Designing a minibinder against a Siphonobacter nuclease

Target sequence: MAARLASNLLIENLKQEVNGLLYTSESDAPFEVNALPEWQEETPPEAEALRTLLGLEADVPVKIQKIESFFRPLLKTYDWFGEEENQTVERYQQLKSFVATQLTKPQVYRVGEVEIDIYIVGQSVDGPWVSLKTKATETE

Starting binder sequence: SEEEIERIKEKIYEKIQEYFEEYSDSEEAIKAIRKLLWYVALRYDNEDIEKEAKKIAEEFLKKVESQ

The two are predicted to dock like this:
């Protein structure tokens, strides 16, 4: 098992893991990696705490998702896949493994409707929390 | 529900038409269609919707090939 990285190196390596990776919805969006220094608890933020961290209005929906549910559909392959899609699944396999080995207590948040911000939040081995953010467009 | 599925099929059909109108290169249209199919799979997580989306895409691709 690879050694777990302290938060500053973790963030830089996570940026490399997602560099050029796009999350596909009705739009394509890259991933952004940030520290969450304002969160200093031992558990992932609840929805209300996340609203405060992000400066969101009280009525903005926040839906919590398990990390396994986030990755599971991204790792499926289909007979209509081309080379780009197969490579993207390989990138998601690498990202899932990196998150599983380097972060604890991972949790996914879907923020908003139609224009959805997706956050993956987890704790580094030395205590600080980090976030991985992407976006989805999902009209009705 | 059958009503929801029909709405989704209409959205897929319209989007594929837009791709063929928007892209002059069939390779770029095919790439866009693959992205749409993957989004449909991710968004709905439903084998029936996936199969219908694929059928619509194949019908358009066959029309292009027959031209």
């Amino acid at each position: 098992m690879a050694a777990r990285l302290a938060s500053n190196l973790l963030i830089e390596n996570l940026k490399q893991e997602v560099n050029g990776l796009l999350y596909t919805s009705e739009s394509d969006a890259p991933f952004e990696v940030n520290a969450l220094p304002e969160w200093q608890e031992e558990t992932p933020p609840e929805a209300e705490a996340l609203r405060t961290l992000l400066g969101l209005e009280a009525d903005v929906p926040v839906k919590i998702q398990k990390i396994e549910s986030f990755f599971r559909p991204l790792l499926k392959t289909y007979d209509w896949f081309g080379e780009e899609e197969n490579q993207t699944v390989e990138r998601y396999q690498q990202l899932k493994s990196f998150v599983a080995t380097q972060l604890t207590k991972p949790q996914v948040y879907r923020v908003g409707e139609v224009e959805i911000d997706i956050y993956i939040v987890g704790q580094s081995v030395d205590g600080p929390w980090v976030s991985l953010k992407t976006k989805a467009t999902e009209t009705e | 529900s059958e009503e929801e599925i029909e709405r989704i099929k209409e959205k897929i059909y319209e989007k594929i038409q837009e791709y063929f109108e928007e892209y002059s290169d069939s390779e770029e249209a095919i790439k866009a269609i693959r992205k749409l199919l993957w989004y449909v799979a991710l968004r709905y997580d439903n084998e029936d919707i996936e199969k219908e989306a694929k059928k619509i895409a194949e019908e358009f691709l066959k029309k292009v090939e027959s031209q």

All structures and effects on binding described here were predicted by computation, and none was measured in a laboratory.

Variant 1. Tyr19Ala/Lys54Asn/Leu61Ile in the starting binder was predicted to reduce affinity. Lys54, on helix 3, had formed a salt bridge with target Asp79 and packed against target Trp80, whereas the uncharged Asn kept only a hydrogen bond to Trp80. Binder positions 19 and 61 had no consistent target contact before or after, so any effect there was probably indirect. The starting design was retained.

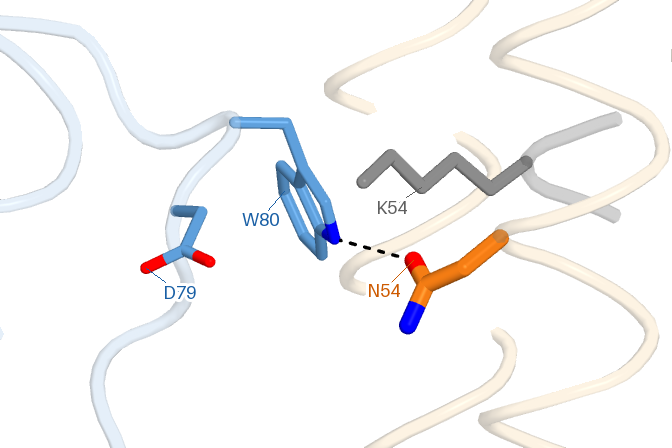
Lys54Asn near target Asp79 and Trp80, with the old side chain in gray, the new one in orange and target residues in blue. In every panel, a dashed line is a polar contact in that particular model; the text follows the consensus of the predictions, so the two can differ.

Variant 2. Lys31Arg/Trp38Arg/Lys54Pro gave a large predicted loss and was dropped. Trp38, on helix 2, had lain against target Trp80, Phe81, Glu85, Thr88 and Val89. Arg traded all of this for a hydrogen bond to the target Leu74 backbone, probably a poor exchange on a largely nonpolar patch. Pro54 gave up the salt bridge to target Asp79 and may have strained helix 3, while position 31 remained peripheral.

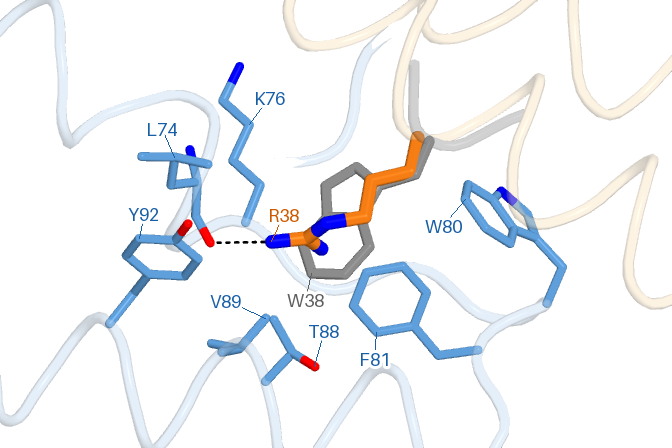
Trp38Arg among target Leu74, Lys76, Trp80, Phe81, Thr88, Val89 and Tyr92.

Variant 3. With Leu42Ile/Asn46Glu/Glu58Arg, predicted affinity increased greatly, and this became the best design so far. Ile42, on helix 2, kept the packing that Leu had made with target Pro73 and Leu74 and added target Thr24. Binder Trp38 moved off target Trp80 and reached target Thr24 and Tyr92. Neither Glu46 nor Arg58 held a lasting contact, so the branched Ile may have improved the fit, although its contribution was not isolated.

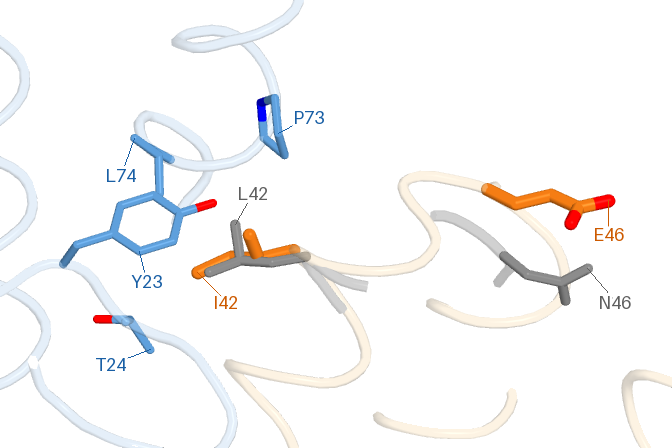
Leu42Ile and Asn46Glu, shown with target Tyr23, Thr24, Pro73 and Leu74.

Variant 4. Arg34Met/Tyr39Phe/Arg43Tyr was predicted to be strongly deleterious and was not kept. All three mutations lay on helix 2. Met34 still touched target Trp80 but lost the side-chain hydrogen bond to its backbone and the packing with target Gly82 and Glu85. Phe39 lacked the hydroxyl that had bonded to target Glu26, and Tyr43 lost both the salt bridge to target Glu138 and a bond to the target Thr139 backbone. Removing donors and positive charge probably suited this acidic surface poorly.

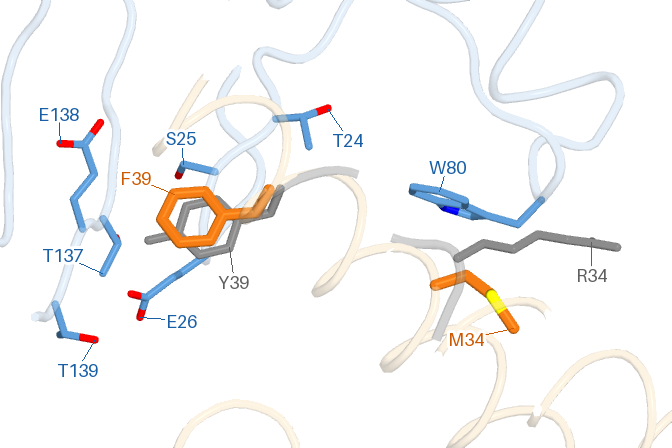
Tyr39Phe and Arg34Met with target Thr24, Ser25, Glu26, Trp80 and Thr137 to Thr139.

Variant 5. Leu37Asn/Arg58Gln/Leu61Phe was expected to reduce affinity sharply, so it was set aside. Leu37 on helix 2 and Leu61 on helix 3 had both packed against target Trp80, and neither replacement did. Binder Arg34 also lost its hydrogen bonds to that residue, while position 58 stayed clear of the target. The result suggested that the target's indole ring favored a snug aliphatic surround.

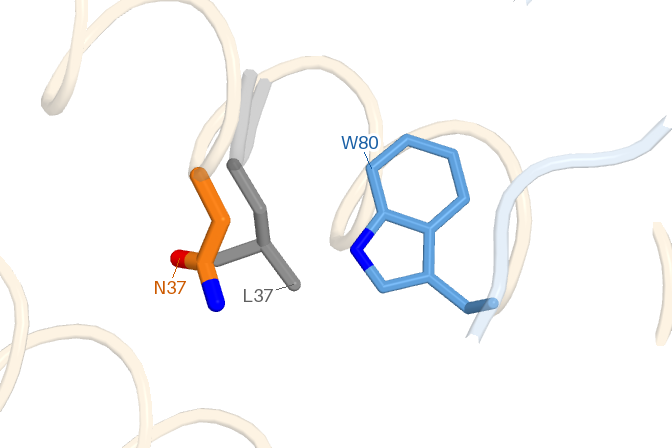
Leu37Asn beside target Trp80.

Variant 6. For Lys11Glu/Ile42Phe/Glu50Arg, the predicted loss was severe, and the variant was discarded. No reliable binding arrangement emerged, leaving only the old contacts as evidence. Lys11, on helix 1, had bonded to the backbone of target Glu140, and Glu50, on helix 3, had paired with target Lys76 and bonded to target Tyr78. Both reversals would have brought like charges together, and Phe42 may have been too bulky for the space beside target Leu74.

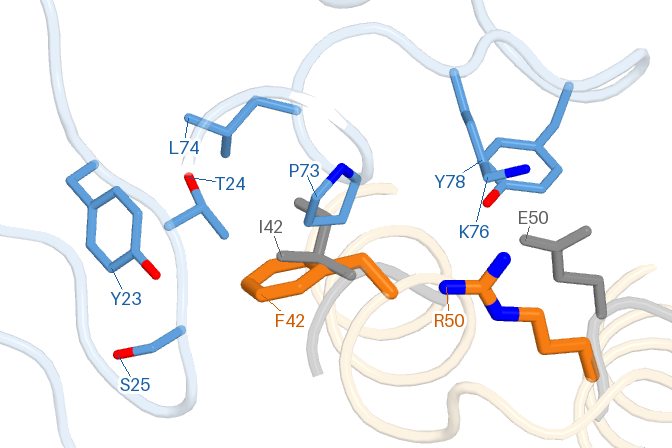
Ile42Phe and Glu50Arg with target Tyr23 to Ser25, Pro73, Leu74, Lys76 and Tyr78.

Variant 7. Tyr39His/Lys54Val was predicted to be neutral, and variant 3 remained the best design so far. His39 packed along target Thr24, Ser25 and Glu26 without the hydrogen bond of Tyr, while binder Arg43 picked up a salt bridge to that glutamate. Lys54 had only grazed target Asp79 and Trp80 by this stage, and Val rested on target Tyr78. Neither original side chain appeared essential.

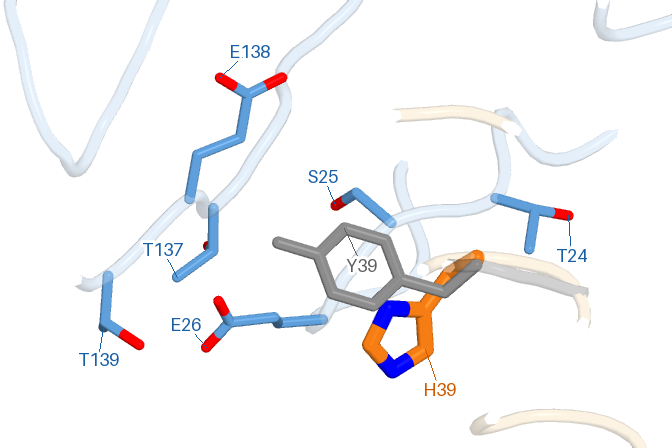
Tyr39His near target Thr24 to Glu26 and Thr137 to Thr139.

Variant 8. Predicted affinity decreased with Arg34Met/Glu50Thr/Leu61Tyr, which was not carried forward. Met34 again lacked the side-chain bond to the target Trp80 backbone and the reach to target Gly82 and Glu85. Thr50 touched Trp80 but, being short and uncharged, surrendered the links to target Lys76 and Tyr78. Tyr61 lost contact with Trp80, and binder Trp38 slipped from target Val89 and Tyr92. Any of these could have contributed.

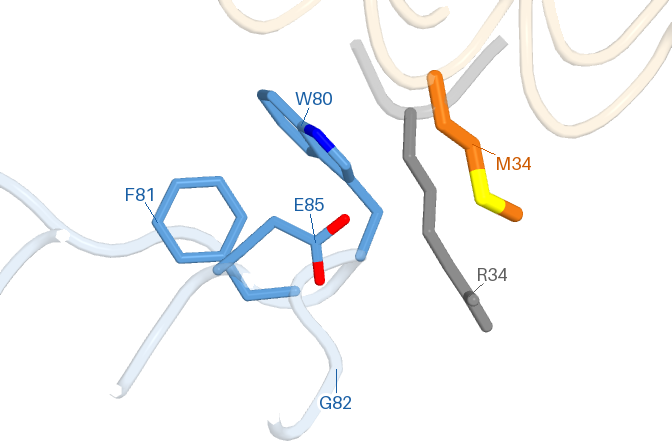
Arg34Met with target Trp80, Phe81, Gly82 and Glu85.

Variant 9. Ile42Thr/Lys54Leu/Leu61Phe was predicted to be very harmful and was abandoned. The binder could not be placed on the target with confidence. Thr42 would have offered less nonpolar surface to target Pro73 and Leu74, and Phe61 replaced a Leu that had rested on target Trp80. These seemed likelier causes than Leu54, since the Lys there had made little contact.

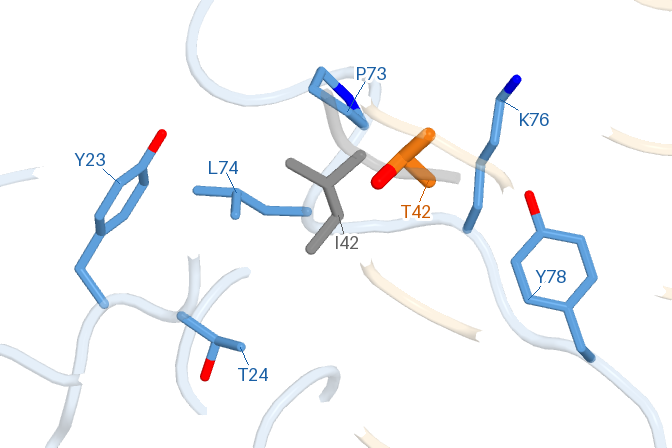
Ile42Thr with target Tyr23, Thr24, Pro73, Leu74, Lys76 and Tyr78.

Variant 10. Lys35Asn/Trp38Tyr/Asp45Leu brought a steep predicted loss and was rejected. The modelled complex was too uncertain to show new contacts. The mutations removed the charges that had paired Lys35, on helix 2, with target Asp28, and Asp45, in the following loop, with target Arg72 and Lys76. Tyr38 may also have been too small to span the broad patch that Trp had covered.

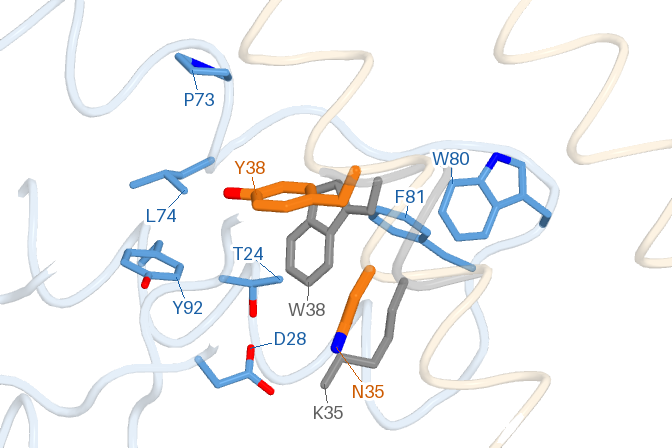
Trp38Tyr and Lys35Asn with target Thr24, Asp28, Pro73, Leu74, Trp80, Phe81 and Tyr92.

Variant 11. Lys35Phe/Ala41Val/Arg43Trp was expected to reduce affinity greatly and went no further. Here too, no dependable complex was obtained. Aromatic rings could not have replaced the salt bridges from Lys35 to target Asp28 and from Arg43 to target Glu138. Val41, on helix 2 facing target Tyr78, introduced a branch next to the backbone, which helices tend to disfavor, but its share was unclear.

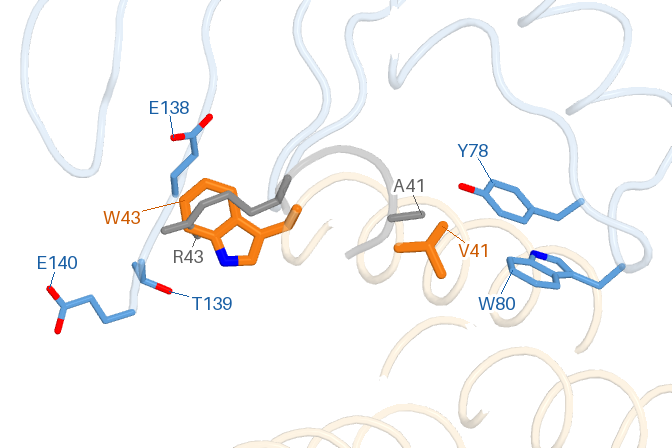
Arg43Trp and Ala41Val with target Tyr78, Trp80 and Glu138 to Glu140.

Variant 12. Tyr39Ala/Ala41Leu was predicted to be beneficial and replaced variant 3 as the best design so far. The longer Leu41 packed against both target Tyr78 and Trp80, where Ala had reached only Tyr78. Ala39 retained contact with target Ser25 alone, but binder Arg43 gained a salt bridge to target Glu26, as it had with His39. Better aromatic packing, more room for Arg43, or both could have explained the gain.

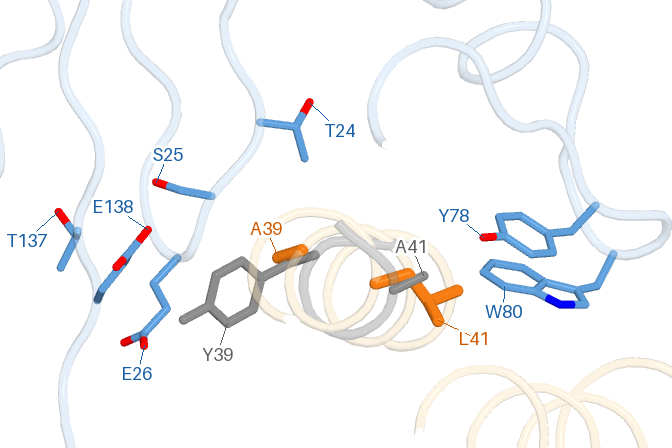
Tyr39Ala and Ala41Leu with target Thr24 to Glu26, Tyr78, Trp80, Thr137 and Glu138.

Variant 13. Lys11Tyr/Arg34Lys/Lys54Leu produced a predicted loss and was left behind. Lys11 had paired with target Glu26 and hydrogen-bonded to target Thr139 and Glu140, whereas Tyr merely brushed that region. Lys34 preserved the charge of Arg but not its bond to the target Trp80 backbone or its packing with target Glu85. Leu54 added contact with Trp80, apparently too little to compensate.

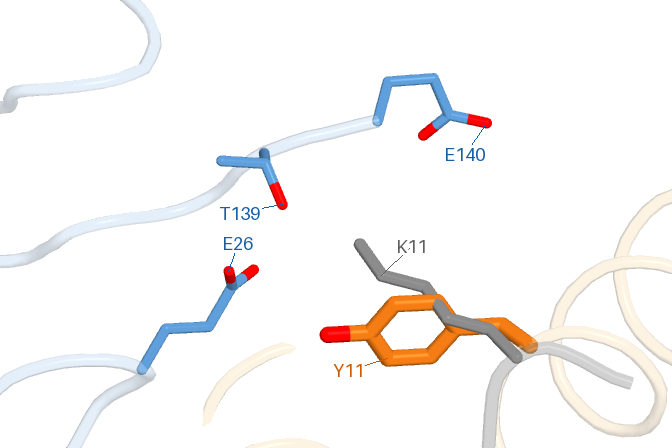
Lys11Tyr near target Glu26, Thr139 and Glu140.

Variant 14. Glu14Arg/Lys54Asn was predicted to be harmless, though no improvement, so variant 12 stood. Position 14, on helix 1, did not engage the target with either charge. Asn54 maintained the packing against target Tyr78 and added a hydrogen bond to target Trp80. Unlike in variant 1, the Lys it replaced had no salt bridge to lose, which may have accounted for the tolerance.

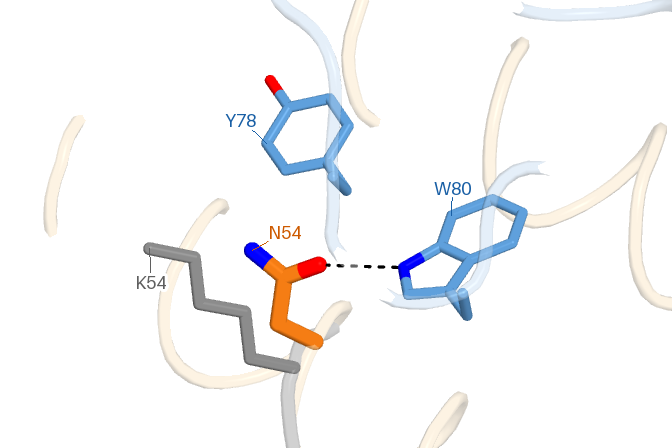
Lys54Asn beside target Tyr78 and Trp80.

Variant 15. Predicted affinity decreased drastically with Arg34Asp/Ile42Phe/Asp45Tyr, and the mutations were dropped. The binder's position on the target became uncertain. Asp34 would have put a negative charge near target Glu85, and Tyr45 could not have formed salt bridges with target Arg72 and Lys76. Phe42 may have crowded target Thr24 and Leu74, as suspected in variant 6, although it was never tested alone.

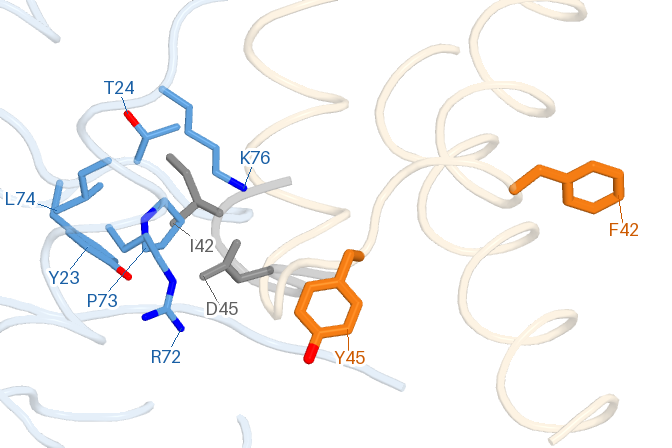
Ile42Phe and Asp45Tyr, overlaid on the earlier design's pose, with target Tyr23, Thr24, Arg72, Pro73, Leu74 and Lys76.

Variant 16. Arg7Tyr/Ile42Thr/Leu61Glu was predicted to be deleterious and was not adopted. Thr42 touched target Tyr23 instead of Thr24 and Leu74, and the charged Glu61 scarcely met target Trp80, so nonpolar packing probably suffered at both sites. On helix 1, Tyr7 settled against target Glu140, which Arg had only skimmed, but binder Lys11 lost its hydrogen bonds to target Thr139 and Glu140.

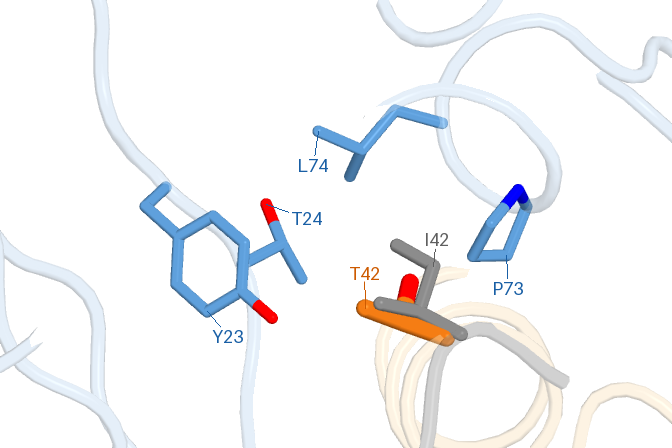
Ile42Thr with target Tyr23, Thr24, Pro73 and Leu74.

Variant 17. Ile42Arg/Arg43Leu was predicted to be highly harmful and was discarded. No trustworthy arrangement of the complex resulted. The composition was nearly unchanged, but the charge now sat where Ile had packed against target Leu74, and a nonpolar side chain sat where Arg had bridged target Glu26 and Glu138. These neighboring binder positions appeared to need opposite chemistry.

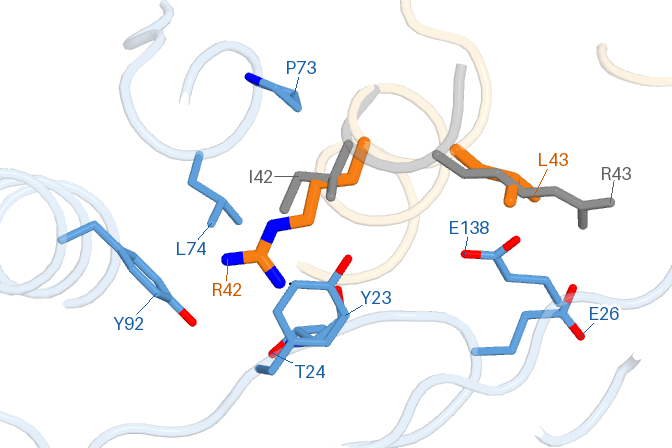
Ile42Arg and Arg43Leu with target Tyr23, Thr24, Glu26, Pro73, Leu74, Tyr92 and Glu138.

Variant 18. Lys35His/Lys54Asn/Phe60Ala was expected to enhance affinity and became the best design so far. In place of the Lys salt bridge to target Asp28, His35 packed against target Thr24 and Asp28 and hydrogen-bonded to Asp28 and the target Ser25 backbone. Asn54 again bonded to target Trp80, and binder Arg58 took over from binder Lys62 in pairing with target Asp79. Since Asn54 had appeared neutral in variant 14 and position 60 lay outside the interface, His35 was the likeliest contributor, though an indirect effect of Ala60 remained possible.

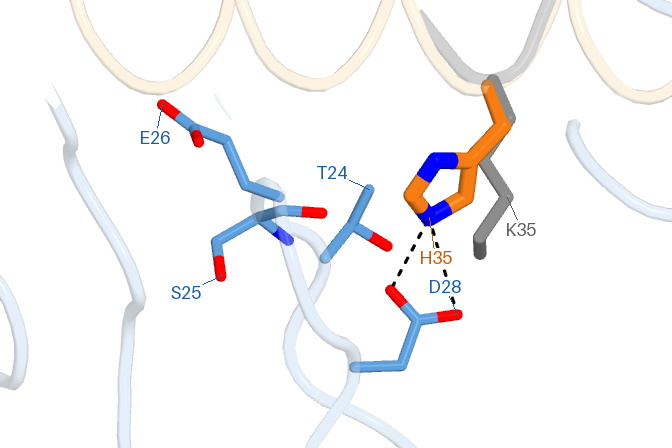
Lys35His with target Thr24, Ser25, Glu26 and Asp28.

Variant 19. Ile42Leu/Glu50Asp/Leu61Phe led to a large predicted loss and was not retained. All three replacements kept their target partners, and Leu42 even added target Pro73. Elsewhere, binder Lys11 lost its salt bridge to target Glu26, and binder His35 its bond to the target Ser25 backbone. A subtle shift in fit was possible, but the contacts did not explain so large a drop.

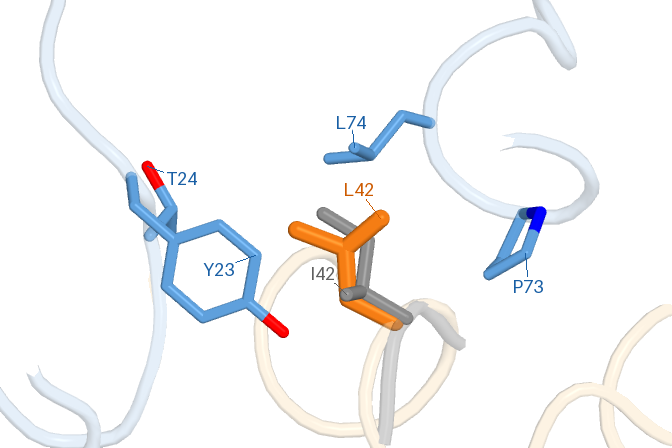
Ile42Leu with target Tyr23, Thr24, Pro73 and Leu74.

Variant 18 was the best design overall, with a confidently modelled interface and much higher predicted affinity than the start. It carried Lys35His/Tyr39Ala/Ala41Leu/Leu42Ile/Asn46Glu/Lys54Asn/Glu58Arg/Phe60Ala.

Final binder sequence: SEEEIERIKEKIYEKIQEYFEEYSDSEEAIKAIRHLLWAVLIRYDEEDIEKEANKIAREALKKVESQ

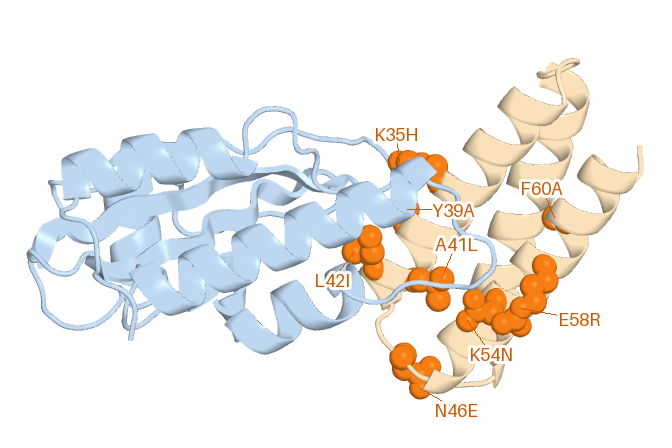
The final complex, with the target in pale blue, the binder in pale orange and side chains that differ from the start as orange spheres.

For this target, the predictions favored a nonpolar center on binder helix 2. Trp38 covered the patch around target Phe81, Val89 and Tyr92, and Ile42 fitted against target Thr24 and Leu74. Binder Leu37, Leu41, Ala57 and Leu61 surrounded target Trp80, with Leu41 also reaching target Tyr78.

Around that center, the predictions favored matched polar groups. Binder Lys11 and Arg43 served the acidic region of target Glu26 and Glu138 to Glu140, while binder Asp45 and Glu50 met target Arg72 and Lys76. Binder Arg34 bonded to the target Trp80 backbone, His35 to target Ser25 and Asp28, and Arg58 paired with target Asp79. Binder positions 39 and 54 were more forgiving, accepting Ala or His and Asn or Val, respectively.

The predictions argued against removing or reversing the charges at binder positions 11, 34, 43, 45 and 50, replacing Trp38, or putting aromatic, polar or charged side chains at 42 and 61. Even conservative exchanges accompanied predicted losses. Because every variant combined mutations, these preferences were inferred from patterns and not established one position at a time.